A binder at this site on a thioredoxin-related protein from Deinococcus faces a mixed chemical problem. Nonpolar leucine, proline and methionine side chains lie among charged arginines, lysines and glutamates, while nearby glycines offer little except backbone. A partner must cover the nonpolar surface without stripping water from polar groups that then have nothing to pair with.

Target sequence: MTEPAVQTRFVLLTQDNCPNCERLKLMLAKPLRGQFDDQIVTVHREQAASEFEALAAEYSVQSTPALIDRERGEVLRNTGGLGEVKNFLTA

Starting nanobody sequence: QVQLVESGGGLVQAGGSLRLSCAASGFTVSTYDMAWFRRAPGKEREFVAYIDYYDGITEYTDSVKGRFTISRDHAKNTVSLQMNSLRPEDTAVYYCAKLGVKSSKAYWYWGQGTRVTVSA

Folding the sequences together gives this model.
């Protein structure tokens, strides 16, 4: 049995030396006003390597940032635009 | 050298309009995320409006939605904030901001600000 109630819908995979990761985090915090923060857990490669690599393997993630939707089993790999990010998080 | 110079602030009565302008040098505004922030007396700087460089989508803090419009002009290399239906609570110093990344960290680069006072 999995632990109830602690899993968030979305996972954000990040790593060090990743300018696009920094842009996405700032996008989530400022223009998106943190409204999705309760639904996103961040897994940072250098701080949680085992969890990161397991998720990257499971969802075939090969670069960061990547936003994983565990409910739909989908991944947003191109986080270049505010519109795409917002649409992904509200789907 | 990145520089942001805001202008267009002033005194206006409630219900009035102002258009703020931000002249940028040292970079091209259409290739960076741009934003407006404001600081009311005795308060922290707060987010007001954002325009995404990649897709041009805009976002606003809730209290200004429908009243404020951020835009950019590539030919003039400026960012603007059209402020309509102004209220006394909009009184603040308004700052233009550019998103940058240095040493793998994201930063807002700020202008000097322009003061907006809205009288009842």
């Amino acid at each position: 049995m999995t632990e109830p109630a602690v899993q968030t819908r979305f996972v954000l995979l990040t790593q060090d030396n990743c300018p696009n990761c920094e842009r996405l985090k700032l996008m989530l915090a400022k223009p998106l006003r943190g409204q999705f923060d309760d639904q996103i857990v961040t897994v940072h490669r250098e701080q949680a390597a085992s969890e990161f690599e397991a998720l990257a393997a499971e969802y075939s993630v090969q670069s960061t940032p990547a936003l994983i939707d565990r409910e739909r089993g989908e991944v947003l790999r191109n986080t270049g635009g505010l519109g795409e990010v917002k649409n992904f998080l509200t789907a | 050298q990145v520089q942001l110079v805001e202008s267009g602030g002033g005194l206006v009565q409630a219900g009035g309009s102002l258009r703020l302008s931000c002249a940028a040098s040292g970079f091209t505004v259409s290739t960076y995320d741009m934003a407006w922030f404001r600081r009311a007396p005795g308060k922290e700087r707060e987010f007001v409006a954002y325009i995404d460089y990649y897709d041009g989508i805009t976002e606003y803090t809730d209290s200004v939605k429908g009243r404020f419009t951020i835009s950019r002009d590539h030919a003039k290399n400026t960012v603007s904030l059209q402020m309509n239906s102004l209220r006394p609570e909009d009184t603040a110093v308004y700052y233009c901001a550019k998103l940058g990344v240095k040493s793998s960290k994201a930063y807002w680069y700020w202008g000097q600000g322009t003061r907006v006072t809205v009288s009842a």

Every structure and binding effect described here comes from computation rather than measurement. Residues are numbered sequentially along each chain, not by an antibody scheme. All mutations are in the nanobody, whose binding loops are CDR1, CDR2 and CDR3. Each mutant is compared with the reference, the best design so far, which is initially the starting nanobody.

The first mutant, W108V, replaces a CDR3 tryptophan that rests against L26 in a target helix. The predicted effect is strongly negative, and no reliable binding geometry emerges. The short, branched valine may fail to cover the leucine as the indole ring does in this setting.

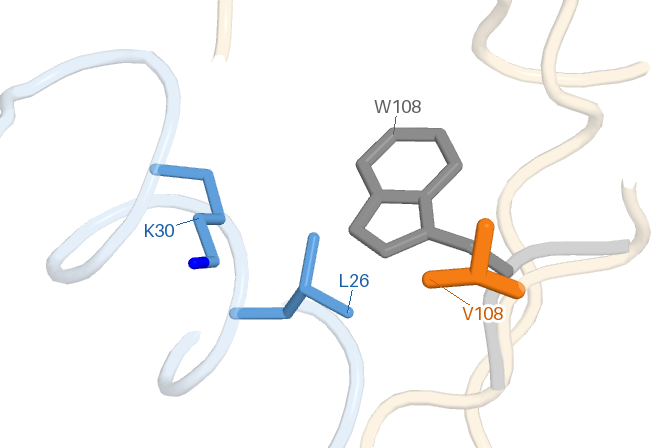
W108V overlaid on the reference pose near target L26 and K30, with the old side chain gray, the new one orange and target residues blue. Throughout, dashed lines are the polar contacts of just the one model drawn; the text goes by what most predictions agree on, which may be fewer bonds.

Y53E and D55T alter CDR2, where Y53 lies against target R23, and D55 touches target G81 and hydrogen-bonds to the backbone of L82 and G83. Together they have a large negative predicted effect and leave the binder's placement uncertain. Loss of either the aromatic packing or the backbone bonding could be responsible.

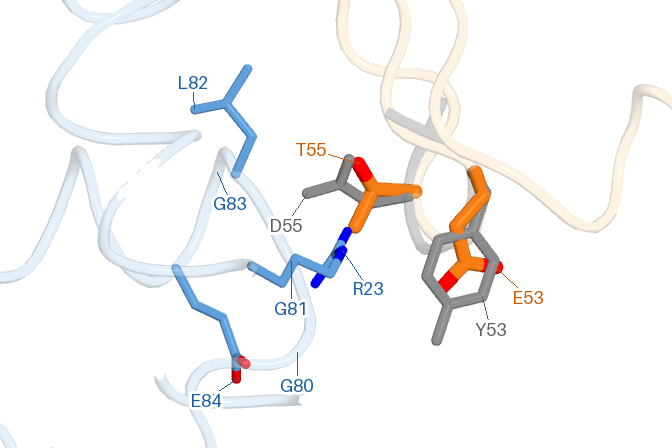
Y53E and D55T overlaid on the reference pose, with target R23 and G80 through E84.

The next mutant combines D33L in CDR1 with S104Y in CDR3. In the reference, D33 forms a salt bridge with target R23, and S104 hydrogen-bonds to target N17. The predicted effect is sharply negative, with no dependable model of the complex. Depriving the arginine of a countercharge is a plausible cause, although the bulky tyrosine may also interfere.

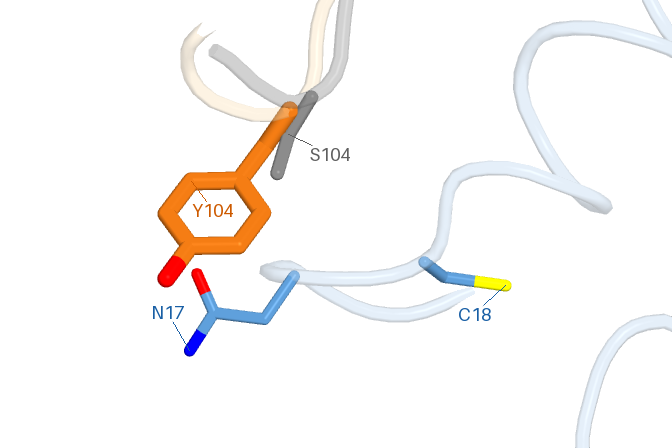
S104Y beside target N17 and C18.

D55T is then paired with S104G, changing the side chains that bond to the target's L82 and G83 backbone and to its N17, respectively. Again the predicted effect is strongly negative, and the binder cannot be placed with confidence. The recurrence of D55T casts suspicion on threonine, but neither mutant isolates it.

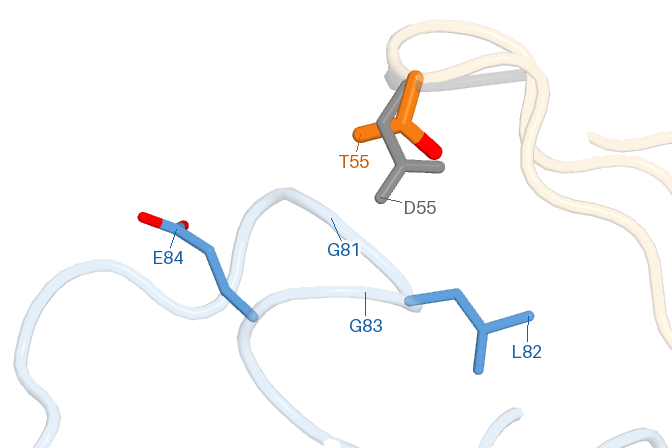
D55T superimposed on the reference pose beside target G81, L82, G83 and E84.

V101I adds a carbon to a CDR3 side chain that contacts target P19. Its predicted effect is positive, and the mutant becomes the reference. Isoleucine retains the proline contact and also reaches target E22 and R23, probably covering more of the helix while preserving valine's branched, nonpolar character.

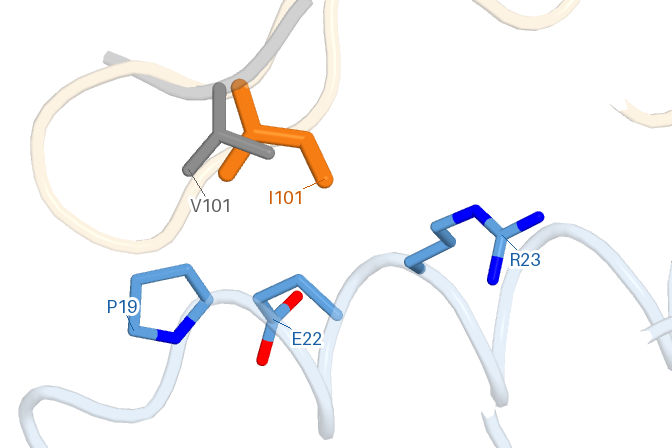
V101I with target P19, E22 and R23.

Y53R exchanges the ring lying on target R23 for an arginine, while G100S changes a CDR3 position with no persistent target contact. The predicted effect is essentially neutral, so the reference stands. R53 brings a like charge near R23, and S100 makes no lasting contact. Elsewhere, binder A106 gains packing against target E22 and L26, and binder I57 loses target L82. These gains and penalties may roughly cancel.

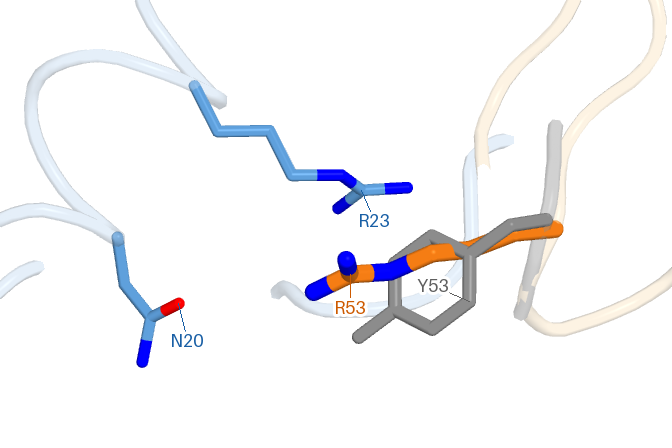
Y53R with target N20 and R23.

W108L substitutes leucine for the tryptophan that contacts target L26. The predicted effect on this reference is strongly negative. No trustworthy pose results, so contacts cannot explain the loss, though the interface as it stands may depend on the broad ring.

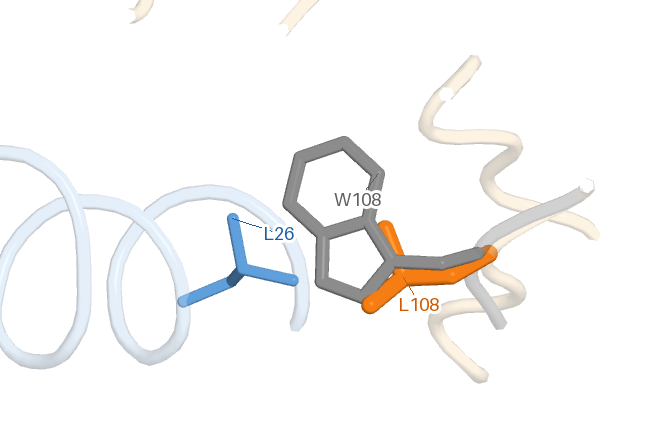
W108L overlaid on the reference pose next to target L26.

I101N and A106G both fall in CDR3, where I101 meets target P19, E22 and R23, and A106 only grazes target L26. A large negative predicted effect follows, without a well-defined complex. A polar amide may be a poor partner for the proline ring, and glycine may loosen the loop, but their contributions cannot be separated.

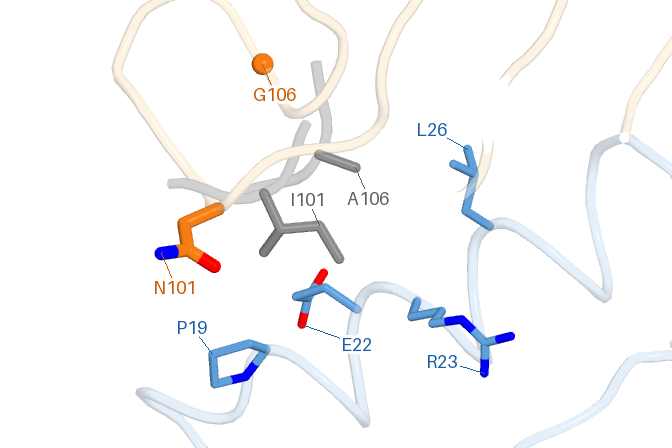
I101N and A106G with target P19, E22, R23 and L26.

L99P changes another CDR3 residue that leans on target L26. Here too the predicted effect is strongly negative, and the binding geometry is unresolved. Proline lacks both leucine's reach and a backbone NH, so it could remove packing and distort the base of the loop.

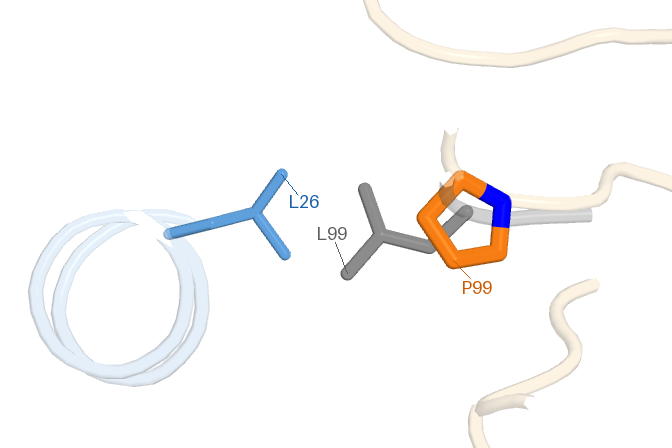
L99P superimposed on the reference pose near target L26.

D52N and D55T neutralize a pair of CDR2 aspartates. D52 forms a salt bridge with target R23, contacts G81 and L82, and bonds to the L82 backbone, while D55 touches target G81 and bonds to the backbone of L82 and G83. The combined predicted effect is strongly negative, with no credible pose. These target residues lie at the start of a helix, where free backbone NH groups often favor a carboxylate, so removing both charges may be costly.

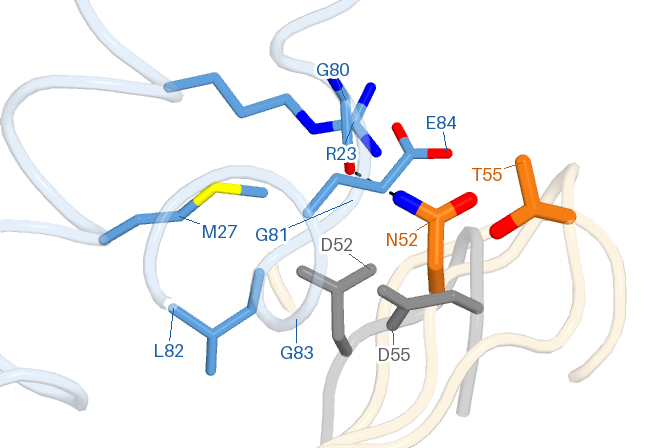
D52N and D55T with target R23, M27 and G80 through E84.

I57D places an acid at a CDR2 position that packs against target L82, and is accompanied by G100S, at a glycine with no stable contact. The predicted effect is positive, and both mutations enter the reference. D57 hydrogen-bonds to the target G83 backbone, while S100 has no steady partner. Binder D33 gains packing with target R23, and binder Y54 now touches and hydrogen-bonds to target N78. In exchange, binder D52 loses its salt bridge, and D55 loses its hold on target G81 and the L82 backbone. Aspartate at 57 may take over capping of the helix end, although a contribution from S100 cannot be excluded.

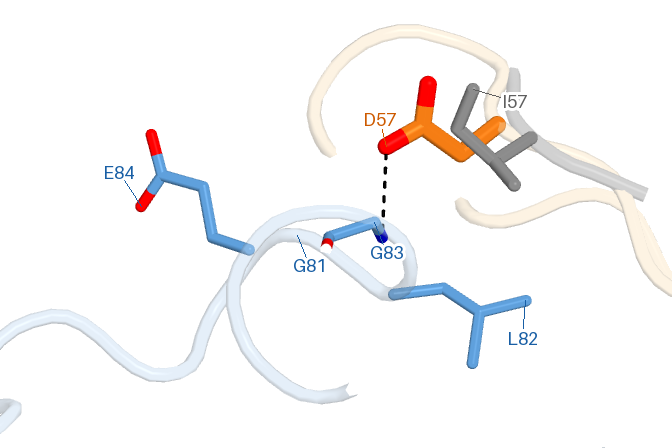
I57D beside target G81, L82, G83 and E84.

D55N converts an aspartate that now lacks any persistent target contact into its neutral amide. This has a positive predicted effect and is carried forward. N55 merely brushes target G81, and binder Y54 loses its packing against target N78, so the contacts do not explain the gain. One possibility is reduced repulsion from the binder's own D52 and D57.

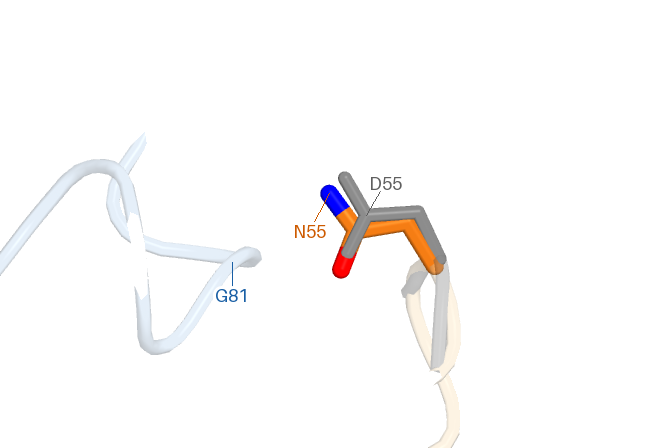
D55N next to target G81.

A106N enlarges a CDR3 alanine that sits against target L26 in the current reference. The predicted effect is negative, and alanine is retained. Asparagine still contacts L26, and binder D57 gains packing with target L82. The penalty may come from holding a polar amide against a nonpolar side chain.

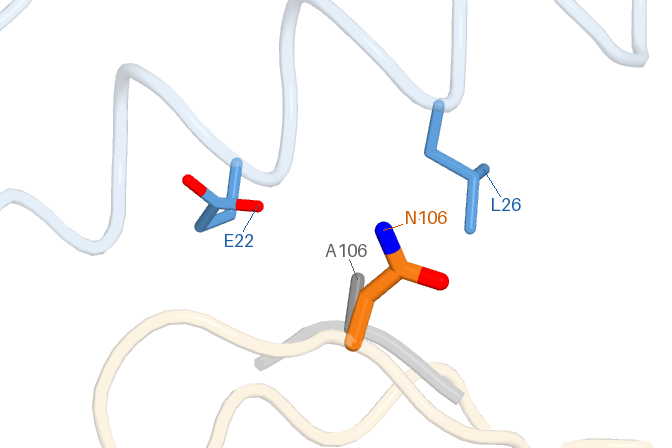
A106N with target E22 and L26.

S103N modifies a CDR3 serine that makes no sustained contact with the target. The predicted effect is negligible, and the reference is unchanged. Asparagine likewise finds no partner, which suggests that this position contributes little directly.

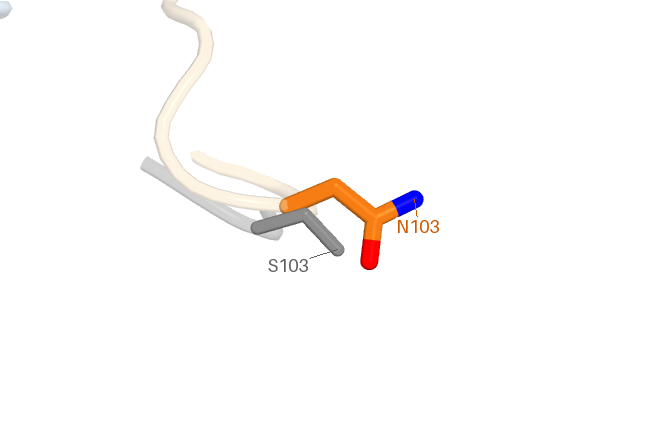
S103N, with no target residue close enough to be drawn.

D52T and S104Q are introduced together. D52 contacts target L82 and bonds to its backbone, whereas S104 now only skims target N17, C18 and E22. Their predicted effect is strongly negative. T52 keeps the packing but not the hydrogen bond. Q104 lies against target N17 and P19 and bonds to the C18 backbone, and binder D57 gains a bond to the target L82 backbone. Losing the carboxylate at 52 may outweigh these additions, though glutamine could carry its own cost.

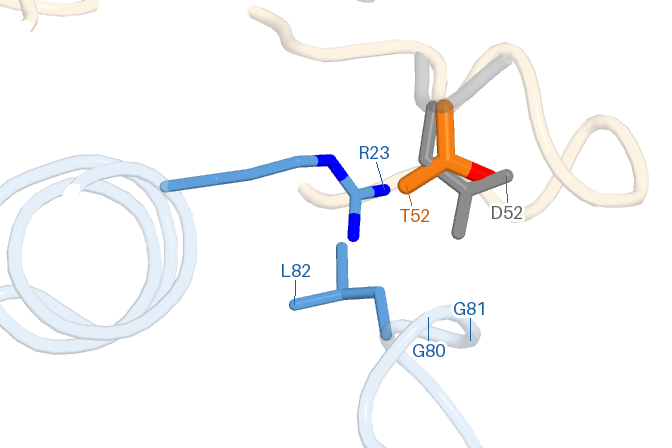
D52T with target R23, G80, G81 and L82.

N55G removes a side chain in light contact with target G81, and L99I reshapes one that rests on target L26. The pair has a large negative predicted effect. G55 makes no steady contact, while I99 touches both R23 and L26 of the target, so lost packing is not an obvious explanation. Added flexibility in CDR2 or branching close to the CDR3 backbone might be at fault.

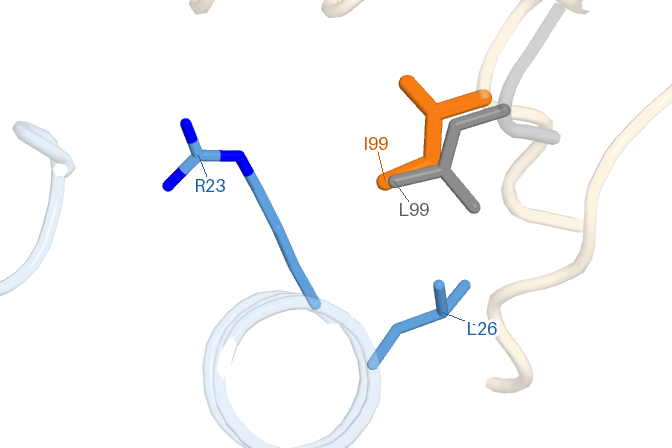
L99I beside target R23 and L26.

S103N and W108L are combined, changing a serine with no regular target partner and the tryptophan on target L26. The predicted effect is positive, and the mutant becomes the reference. N103 remains unengaged and L108 keeps the L26 contact, while in the binder framework F37 gains packing against target K30 and F47 against target R33. The smaller residue may let the framework settle closer. Yet W108L alone is strongly unfavorable in an earlier reference, and S103N alone is neutral, so the benefit apparently depends on their pairing, on the intervening mutations, or on both.

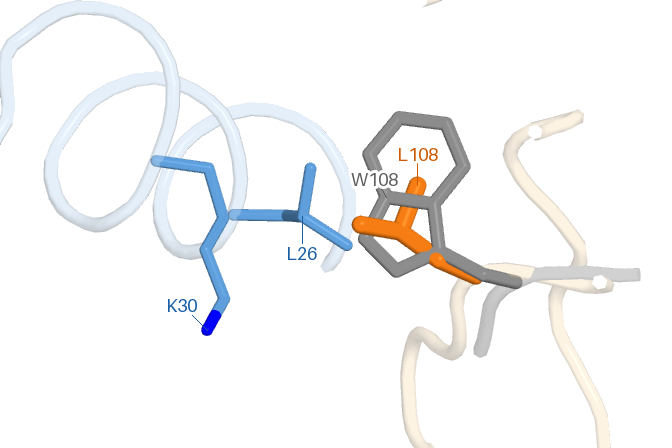
W108L with target L26 and K30.

This last mutant is the best design overall. It carries D55N, I57D, G100S, V101I, S103N and W108L, whose combined predicted effect relative to the start is strongly positive, and its interface is modelled with confidence.

Final sequence: QVQLVESGGGLVQAGGSLRLSCAASGFTVSTYDMAWFRRAPGKEREFVAYIDYYNGDTEYTDSVKGRFTISRDHAKNTVSLQMNSLRPEDTAVYYCAKLSIKNSKAYLYWGQGTRVTVSA

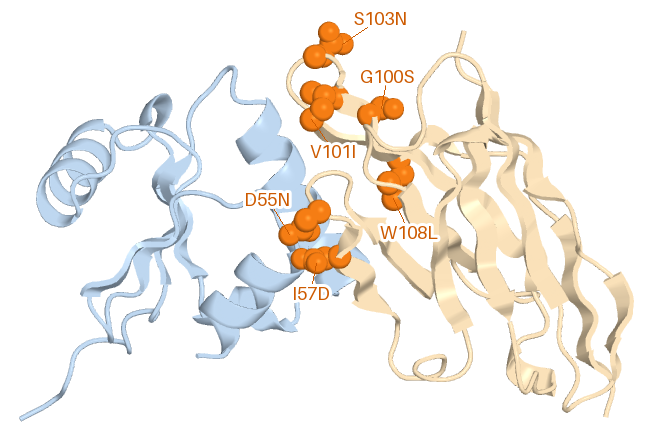
The whole final complex, with the target pale blue, the binder pale orange and side chains that differ from the start as orange spheres.

The predictions favor a binder that lays nonpolar CDR3 side chains along the target's helical surface. Binder I101 covers target P19, L99 meets R23 and L26, A106 fits against E22 and L26, and L108 also rests on L26. Isoleucine is preferred to valine at 101 and alanine to asparagine at 106, while the choice between tryptophan and leucine at 108 depends on the surrounding sequence. The binder's aromatic F37, F47 and Y50 extend this packing over the target patch around K30 and P31, and binder E59 pairs with target K86, although none of these positions is tested by mutation.

The favored polar groups are precisely placed. Binder D33 supplies a countercharge to target R23, with Y53 packed alongside, and Y54 hydrogen-bonds to target N78. Aspartates at binder positions 52 and 57 engage the target backbone at L82 and G83, and with both present, neutral asparagine is preferred at 55. The predictions argue against proline at 99 and valine at 108. Less certainly, because the evidence comes from paired mutations, they also argue against giving up the acid at 33 or 52, placing threonine or glycine at 55, and making position 101 polar.